Target, a DUF6916 domain-containing protein from a Pseudomonadota bacterium: MIDQLQKNSFEPHLHTIFTIHPEGVEEPVEVTLVEVVGSESKAMTQFSALFKAAAGVFLPQGTYRIGHKQMGKHDLFLVPVVDTEGGADPLYQAAFSRLNNTNDKK

Starting binder, a nanobody of 124 residues: QVQLQESGGGLVQAGGSLRLSCAASEHISSLNAMGWFRQAPGKEREFVAAIFSSVGITYYADSVKGRFTISRDNAKRTQYLQMSSLKPEDTAVYYCAAIAPSRIYLTAEYVDYWGQGTQVTVSS

This is the structural model for those sequences.
Amino acid sequence: MIDQLQKNSFEPHLHTIFTIHPEGVEEPVEVTLVEVVGSESKAMTQFSALFKAAAGVFLPQGTYRIGHKQMGKHDLFLVPVVDTEGGADPLYQAAFSRLNNTNDKK
Amino acid sequence: QVQLQESGGGLVQAGGSLRLSCAASEHISSLNAMGWFRQAPGKEREFVAAIFSSVGITYYADSVKGRFTISRDNAKRTQYLQMSSLKPEDTAVYYCAAIAPSRIYLTAEYVDYWGQGTQVTVSS
């Protein structure tokens, strides 16, 4: 069975530290999960996870191996995003979008 | 090697405005980030502002937020620091800084390229 990340995979870990291992960088980059938002319909699951890095950290857009003590390691596509609340720390979004099985209610 | 050259420093009265320029010897879109640091006499070099080259997102130190604006002109290979509402505590040598594409930290320890600095003096 392929284990898919869900909105509720992230929600218990709000405000906890994740580690990013960029290629060519000796030390892992620590980020904090600060937001998980999403909506669900019968046809589609959509959610995003928002990570905050320390000031001065600039990760180019791309796929990174991300680790968490309880969630394990996952490859996530991260996109730098603007903090609409005017914060100074860099923010990175992982967005998840997939079609649901229309007859699968569990 | 990327060479950075600042200009636009000078003497200005408190409340005034000044625009610094930093010309780069290479296209600034080929750098991961560019920014400005400043150093007052007897103090450590401190972060002022940065621009993330690929996406154009900007970041500011709390002490300058709302007063300073970083921008860029890729065609001229130049970044700018527009400084407004200047205060005597903004007096410092301002340094242009940049990091290479493989670098992810724009902190004083990890900057790959520094300019020579330009003096900004704000009189009361």
């Amino acid at each position: 069975m392929i284990d898919q990340l869900q909105k509720n995979s992230f929600e218990p870990h709000l405000h906890t530290i994740f580690t990013i291992h960029p290629e060519g960088v000796e030390e892992p980059v620590e980020v904090t999960l600060v937001e998980v938002v999403g909506s669900e319909s019968k046809a589609m699951t959509q959610f995003s996870a928002l990570f905050k890095a320390a000031a001065g950290v600039f990760l180019p857009q791309g796929t990174y191996r991300i680790g968490h003590k309880q969630m394990g390691k996952h490859d996530l596509f991260l996109v730098p995003v603007v903090d609409t609340e005017g914060g100074a720390d860099p923010l990175y979004q992982a967005a998840f979008s997939r079609l649901n099985n229309t007859n699968d209610k569990k | 090697q990327v060479q950075l050259q600042e200009s636009g420093g000078g003497l200005v009265q408190a409340g005034g405005s000044l625009r610094l320029s930093c010309a780069a010897s290479e296209h600034i879109s080929s750098l991961n980030a560019m920014g400005w640091f400043r150093q007052a006499p007897g103090k450590e070099r401190e972060f002022v502002a940065a621009i993330f080259s690929s996406v154009g997102i900007t970041y500011y130190a709390d002490s300058v937020k709302g007063r300073f604006t970083i921008s860029r002109d890729n065609a001229k290979r130049t970044q700018y620091l527009q400084m407004s509402s200047l205060k005597p505590e903004d007096t410092a040598v301002y340094y242009c800084a940049a990091i290479a594409p493989s670098r992810i930290y724009l902190t004083a320890e990890y900057v790959d390229y520094w300019g020579q600095g330009t003096q900004v003096t704000v009189s009361s």

Residues were numbered sequentially along each chain. The target site was a mostly hydrophobic patch built from loops and strand edges. Phe58 lay at its middle, with Val25, Val29, Val57, Leu59, Pro60 and Pro80 to Val82 around it; Glu27 and the 85–90 loop added polar and charged edges. The starting binder met Phe58 with all three CDRs. In CDR3, the backbones of Ile104 and Leu106 hydrogen-bonded to those of target Phe58 and Gly56. Every pose and effect below was computed, by comparing how a structure prediction model rated each interface; nothing was measured. The starting binder was the first reference.

The first mutant combined valine 55 to isoleucine with isoleucine 104 to histidine. It was predicted to destabilize the complex strongly, and no docked pose was trustworthy. Binder Val55 had only grazed Pro80, while Ile104 had packed against Val25, Phe58 and Leu59. Histidine's more polar ring probably suited that greasy contact less well. The reference stayed.

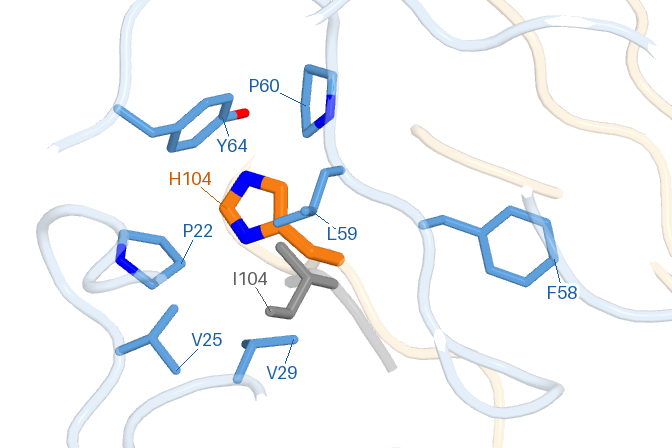
Isoleucine 104 (gray) to histidine (orange), laid onto the earlier pose, with target residues including Val25, Phe58 and Leu59 in blue. These views use one predicted model apiece and draw its polar contacts as dashes; the discussion ignores those that don't recur across predictions.

Next came phenylalanine 52 to leucine and tyrosine 59 to isoleucine. The predicted effect was strongly negative, and the starting design remained the reference. Phe52 had covered Phe58, Leu59, Pro60 and Pro80; Tyr59 had touched Phe58, Asp89 and Pro90. The mutant gave no dependable contacts to compare. Isoleucine lacks tyrosine's ring and hydroxyl, a likely handicap at a mixed hydrophobic and polar edge.

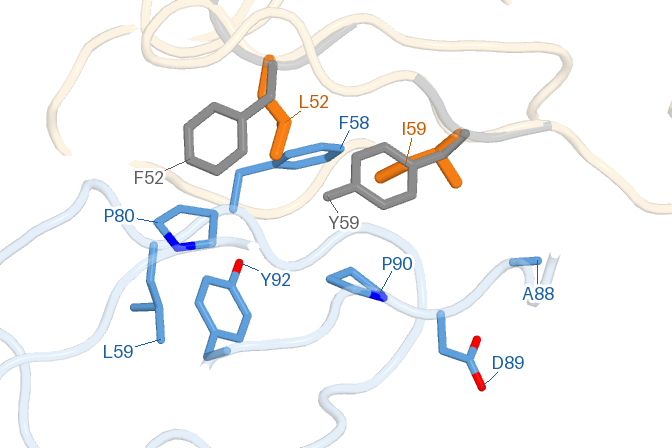
Phenylalanine 52 to leucine and tyrosine 59 to isoleucine, laid onto the earlier pose, near target Phe58, Pro80, Asp89 and Pro90.

Tyrosine 59 to tryptophan, leucine 106 to glutamate and threonine 107 to histidine were then tried together. A large predicted loss followed, with the docking left uncertain, so the reference was kept. Leu106 had packed on Phe58 while its backbone bonded to Gly56; Thr107 had only brushed Gly56. Glutamate probably placed an unwelcome charge against Phe58, though the three edits were not separated.

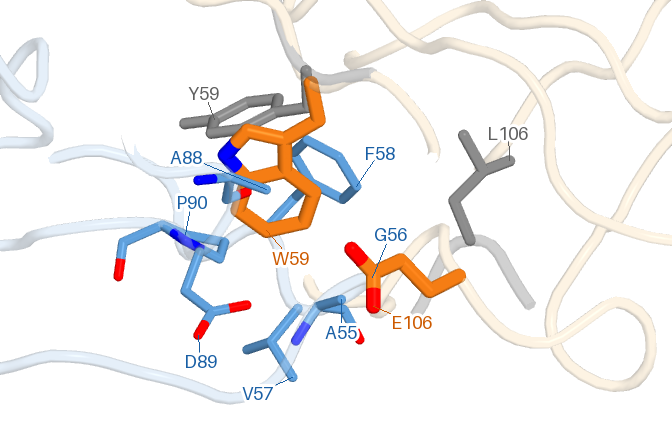
Tyrosine 59 to tryptophan and leucine 106 to glutamate, laid onto the earlier pose, near target Gly56, Phe58, Asp89 and Pro90.

The following mutant carried arginine 103 to lysine and threonine 107 to arginine. It was predicted to destabilize the complex, by a plain rather than a large margin, and was not kept. Arg103 had made no lasting target contact, and Thr107 had lightly touched Gly56. No reliable new contacts emerged. A long, charged arginine may have been awkward where a small threonine had sat.

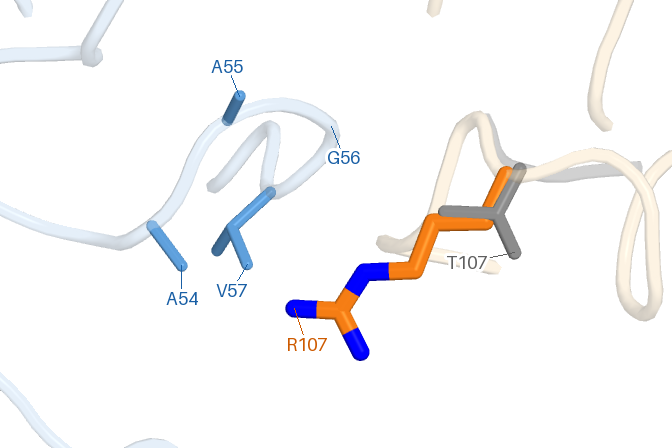
Threonine 107 to arginine, near target Ala55, Gly56 and Val57.

Isoleucine 57 to leucine, leucine 106 to valine and threonine 107 to arginine formed the next mutant. Its predicted effect was negative and large; the reference did not change. Ile57 had packed on Pro80, Val81 and Val82, and Leu106 on Phe58, but the mutant's pose was too uncertain to show what replaced them. Valine's shorter side chain may have covered Phe58 less fully, yet the bundle hid each edit's share.

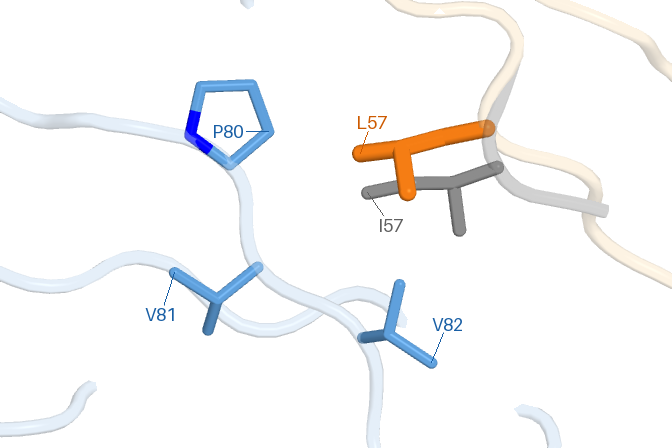
Isoleucine 57 to leucine, near target Pro80, Val81 and Val82.

Asparagine 32 to valine, phenylalanine 52 to valine and isoleucine 57 to phenylalanine came next. Together they were predicted to destabilize the complex strongly, leaving the starting design in place. The Asn32 side chain had hydrogen-bonded to the backbone of Phe58, while Phe52 and Ile57 had packed around the prolines and valines. Valine 32 could not make that side-chain hydrogen bond, one probable cost among three changes whose resulting contacts remained unresolved.

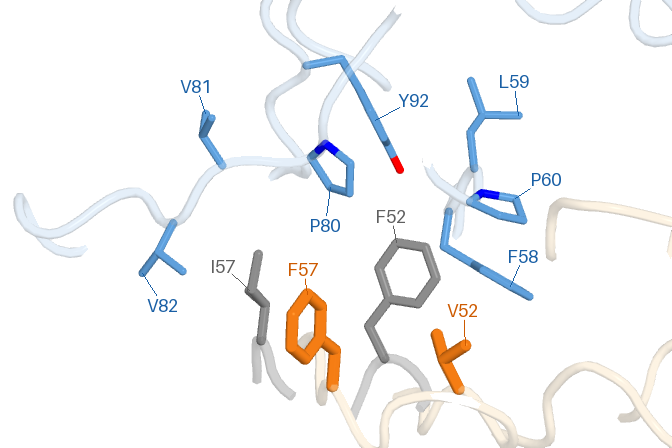
Phenylalanine 52 to valine and isoleucine 57 to phenylalanine, near target Phe58, Pro60, Pro80 and Val82.

Another mutant joined alanine 33 to glycine, isoleucine 104 to valine and tyrosine 105 to phenylalanine. The predicted loss was large, and it was set aside. Ala33 had packed on Phe58, Ile104 on Val25, Phe58 and Leu59, and Tyr105 on Val57. With no firm pose, the contacts could not apportion blame. Glycine and valine both offered less hydrophobic surface, which may have thinned the packing.

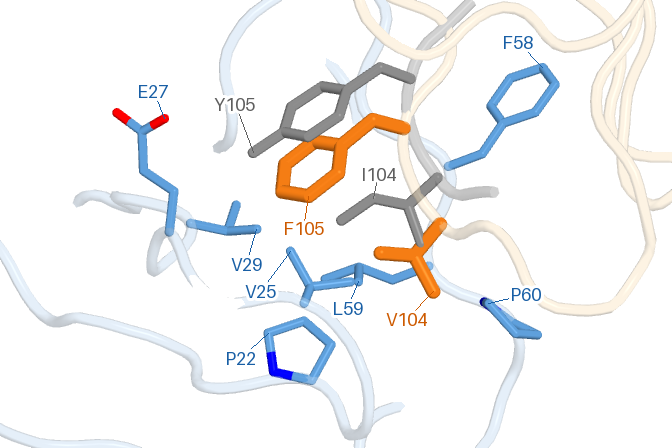
Isoleucine 104 to valine and tyrosine 105 to phenylalanine, near target Val25, Val29, Phe58 and Leu59.

Arginine 103 to lysine, tyrosine 105 to methionine and leucine 106 to glutamate were tested next. The complex was predicted to be strongly destabilized, so the reference was unchanged. Arg103 had no steady partner to lose; Tyr105 had leaned on Val57, and Leu106 on Phe58. Nothing definite could be read from the new interface. The glutamate again put charge in a hydrophobic contact, a plausible but unisolated cause.

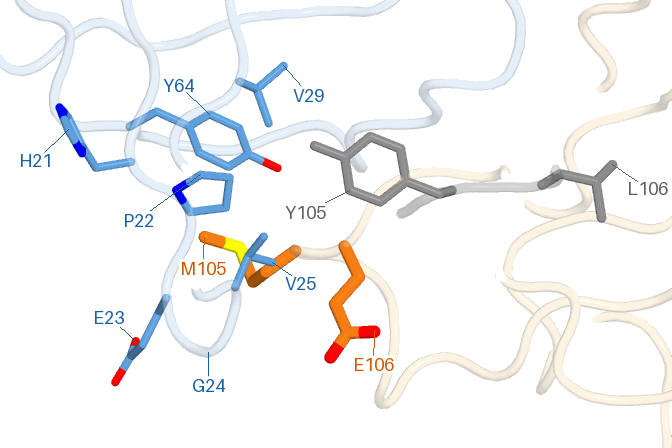
Tyrosine 105 to methionine and leucine 106 to glutamate, laid onto the earlier pose, near target Pro22, Val25, Val29 and Tyr64.

Phenylalanine 52 to serine was paired with isoleucine 104 to tyrosine. This brought a plain predicted loss, and neither edit was carried forward. The old Phe52 had spanned Phe58, Leu59, Pro60 and Pro80, and Ile104 had nestled against Val25, Phe58 and Leu59. The mutant's own contacts were not predicted securely. Tyrosine is much larger than isoleucine and may have crowded that packed spot.

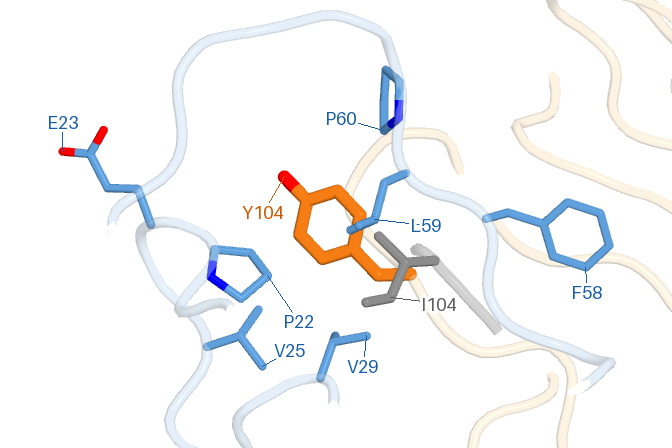
Isoleucine 104 to tyrosine, near target Val25, Val29, Phe58 and Leu59.

Asparagine 32 to phenylalanine and tyrosine 105 to methionine made up the next mutant. Its predicted effect was strongly negative; the starting design was still the reference. Asn32 had used its side chain to hydrogen-bond to Phe58's backbone, and Tyr105 had packed on Val57. Phenylalanine's side chain could not replace that hydrogen bond, a likely contributor, although the methionine could not be ruled out and the pose was doubtful.

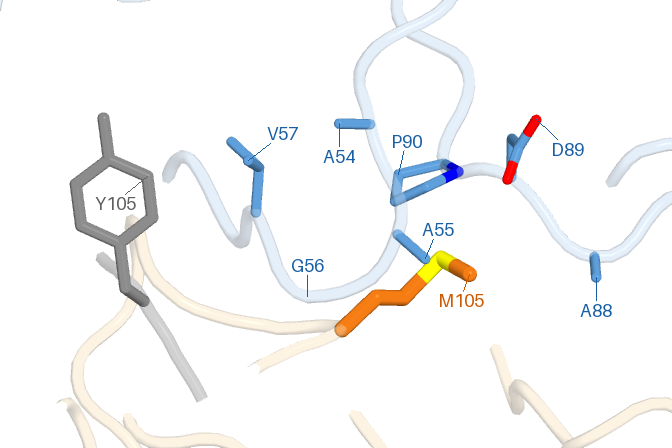
Tyrosine 105 to methionine, laid onto the earlier pose, near target Ala55, Gly56 and Val57.

Then tyrosine 59 to arginine, tyrosine 105 to proline and leucine 106 to isoleucine were combined. A large predicted loss resulted, and the reference held. Tyr59 had contacted Phe58, Asp89 and Pro90, while Tyr105 sat between two residues whose backbones bonded to the target. Proline restricts the backbone, so it may have disturbed this stretch; the uncertain docking left that untested.

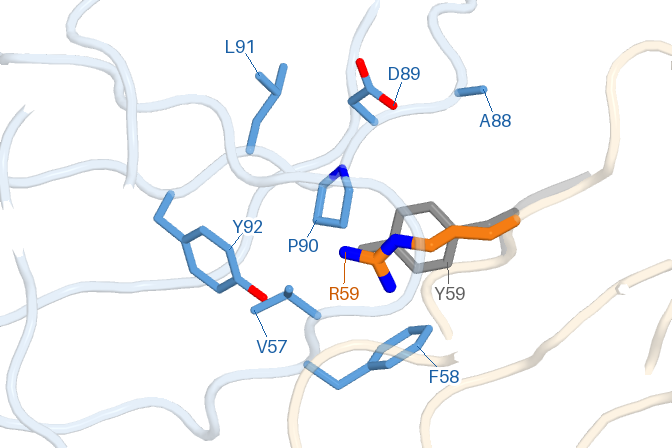
Tyrosine 59 to arginine, laid onto the earlier pose, near target Phe58, Asp89 and Pro90.

Phenylalanine 52 to asparagine, serine 102 to aspartate and tyrosine 105 to phenylalanine were introduced together. They were predicted to stabilize the complex, a plain gain, and all three entered the new reference. Asn52 kept contact with Phe58 but gave up Leu59, Pro60 and Pro80. Residue 102 had no steady target contact before or after. Phe105 kept Val57 and added Val29; losing tyrosine's hydroxyl probably suited these hydrophobic neighbors, though the gain belonged to the whole set.

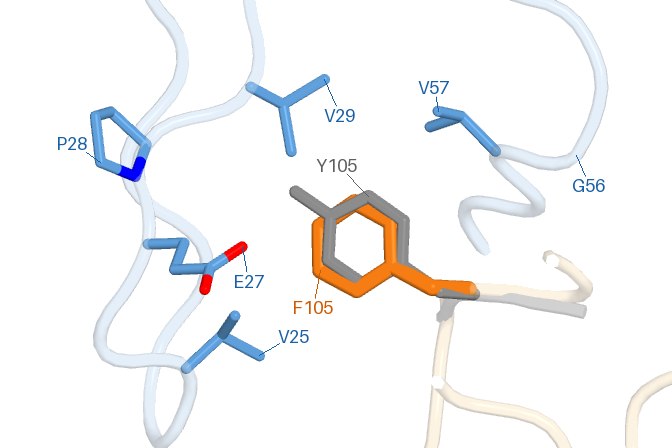
Tyrosine 105 to phenylalanine, near target Val25, Glu27, Val29 and Val57.

On this new reference, isoleucine 104 to tyrosine was joined by threonine 107 to asparagine. The mutant was predicted to destabilize the complex strongly, and the reference stayed put. Ile104 had still packed on Val25, Phe58 and Leu59, while Thr107 had skimmed Ala55 and Gly56. Tyrosine's extra bulk was again a reasonable suspect, but there was no trustworthy pose in which to see it.

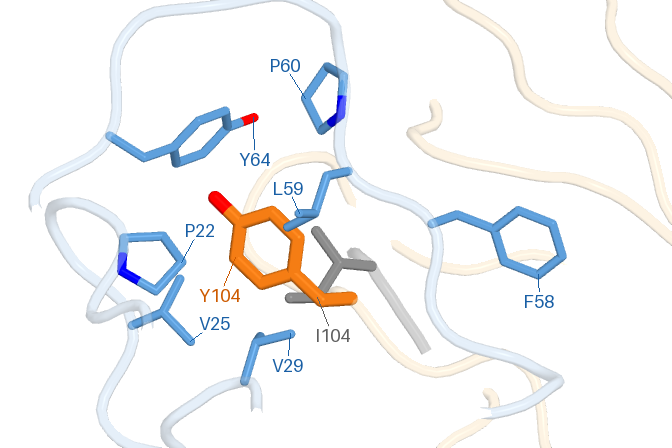
Isoleucine 104 to tyrosine, near target Val25, Val29, Phe58 and Leu59.

Tyrosine 59 to tryptophan, isoleucine 104 to valine and tyrosine 110 to serine followed. The predicted loss was large, and none of the edits was retained. Tyr59 had touched Phe58, Asp89 and Pro90; Ile104 had filled its hydrophobic contact; Tyr110 had hydrogen-bonded to Glu27. Serine is far shorter than tyrosine and may not have reached Glu27, but the unsettled interface could not confirm it.

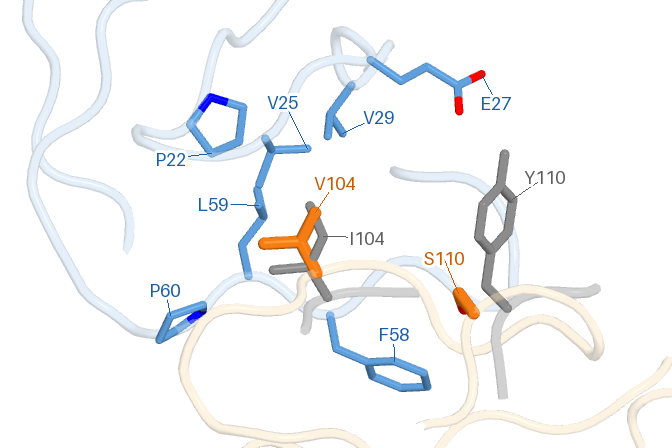
Isoleucine 104 to valine and tyrosine 110 to serine, near target Val25, Glu27, Phe58 and Leu59.

A further mutant contained asparagine 32 to valine, phenylalanine 105 to arginine and leucine 106 to glutamine. The predicted effect was negative and large, so the reference remained. Asn32 had held Phe58's backbone through its side chain, Phe105 had packed on Val29 and Val57, and Leu106 on Phe58. Arginine probably fitted the two valines poorly because of its charge. The separate contributions stayed unknown, as did the new contacts.

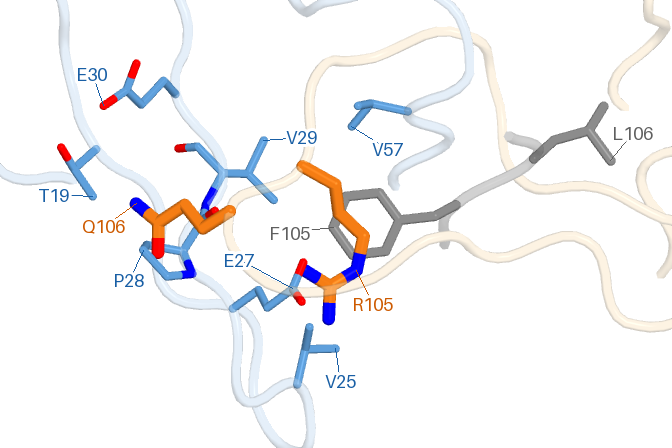
Phenylalanine 105 to arginine and leucine 106 to glutamine, laid onto the earlier pose, near target Val25, Glu27, Val29 and Val57.

Asparagine 52 to glycine and tyrosine 59 to lysine were examined as a pair. They were predicted to destabilize the complex strongly and were dropped. Asn52 had packed on Phe58, and Tyr59 on Phe58, Asp89 and Pro90. Lysine could offer charge near Asp89 but not tyrosine's aromatic surface, a probable weakness; no convincing pose showed whether it found a new partner.

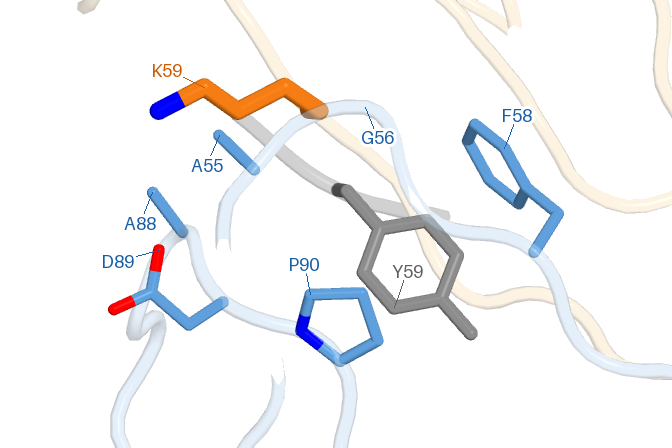
Tyrosine 59 to lysine, near target Phe58, Ala88, Asp89 and Pro90.

Valine 55 to threonine and tyrosine 110 to lysine were next. This mutant showed a plain predicted gain, and both edits joined the reference. Residue 55 still only grazed Pro80. At 110, a salt bridge to Glu27 replaced the tyrosine's hydrogen bond, and Tyr59 also gained packing on Ala88. Lysine's positive charge against glutamate's negative one likely helped, although the two edits were not tested apart.

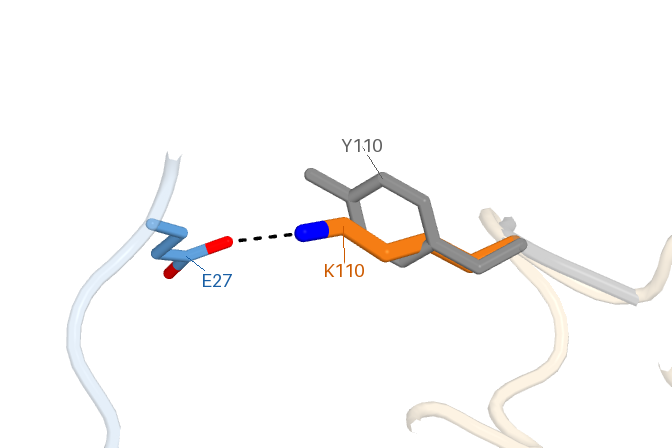
Tyrosine 110 to lysine, near target Glu27.

Leucine 31 to phenylalanine, alanine 100 to proline and aspartate 102 to serine were then combined. They were predicted to stabilize the complex, again by a plain margin, and became part of the reference; position 102 thus returned to its starting residue. None of the three touched the target steadily before or after. A backbone hydrogen bond from Tyr60 to Gly87 appeared elsewhere, but the contacts did not explain how these edits produced it.

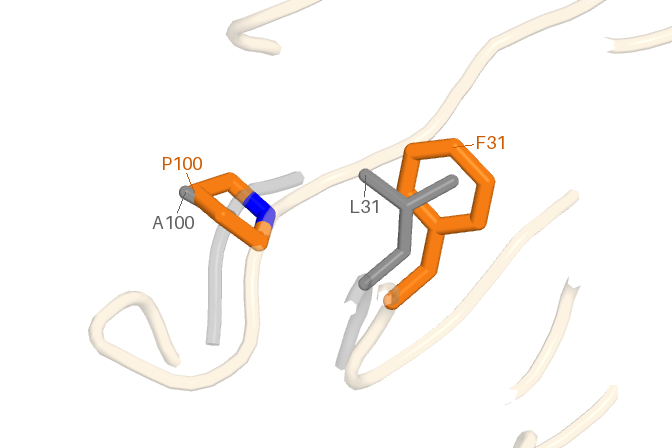
Leucine 31 to phenylalanine and alanine 100 to proline, with no target residue close enough to be drawn.

Threonine 58 to serine, tyrosine 59 to tryptophan and phenylalanine 105 to leucine formed the next mutant. A large predicted loss followed, and the reference was retained. Thr58 had merely brushed Gly87, Tyr59 had packed on Phe58, Ala88 and Pro90, and Phe105 on Glu27, Val29 and Val57. Tryptophan is bulkier and lacks tyrosine's hydroxyl, which may have mattered, but the pose was unreliable and leucine 105 was equally untested alone.

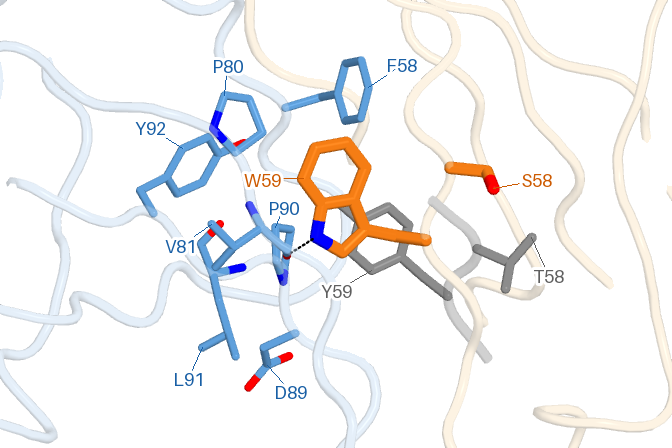
Threonine 58 to serine and tyrosine 59 to tryptophan, near target Phe58, Pro80, Asp89 and Pro90.

The best design overall was therefore the one carrying phenylalanine 31, asparagine 52, threonine 55, proline 100, phenylalanine 105 and lysine 110. Its predicted gain over the starting binder was large, and its modelled interface was confident: QVQLQESGGGLVQAGGSLRLSCAASEHISSFNAMGWFRQAPGKEREFVAAINSSTGITYYADSVKGRFTISRDNAKRTQYLQMSSLKPEDTAVYYCAAIPPSRIFLTAEKVDYWGQGTQVTVSS

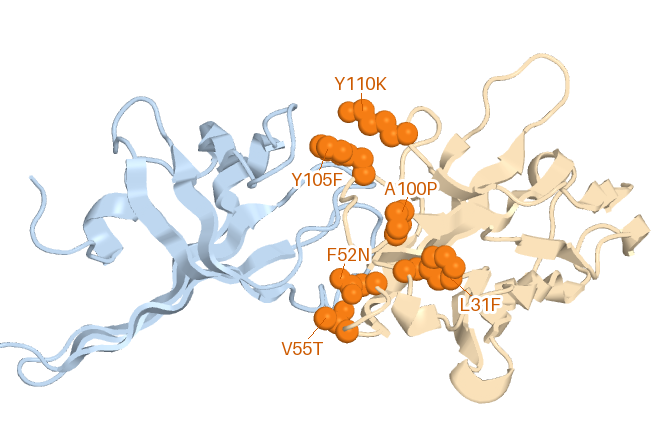
The whole final complex, with the target in pale blue, the binder in pale orange and the side chains that differ from the start as orange spheres.

For this target, the predictions favored a binder that closed around Phe58 and kept its CDR3 backbone bonds to Phe58 and Gly56. Ile104 and Leu106 carried those bonds and packed on Phe58. No replacement at either position was retained: histidine, valine and tyrosine failed at 104, as did glutamate, valine, isoleucine and glutamine at 106. All were tested in combinations, so the case for keeping the original medium-sized hydrophobic residues was consistent rather than proven.

Asn32 offered a side-chain hydrogen bond to Phe58's backbone, and mutants with valine or phenylalanine there lost out. Tyr59 looked similarly hard to replace: isoleucine, tryptophan, arginine and lysine all appeared only in losing sets. Ile57 lined Pro80 to Val82, and neither leucine nor phenylalanine was retained there. Ala33 also merited caution, since its one change, to glycine, came in a losing set.

Other positions had more room. Position 52 accepted asparagine despite fewer contacts, so a large aromatic residue was not essential there. Position 105 favored phenylalanine beside Val29 and Val57, although that same edit had also appeared in a losing set. At 110, lysine facing Glu27 was the clearest charge match. The gains with threonine 55, phenylalanine 31 and proline 100 came in company, and their direct contacts explained little.

The predictions advised against putting charge next to Phe58 at 106, or bulk at 104. They also gave no support to enlarging or charging position 107, where histidine, arginine and asparagine all came in losing mutants. The most useful next comparisons would be single edits at 52, 105 and 110, to learn which of them carried the predicted gains.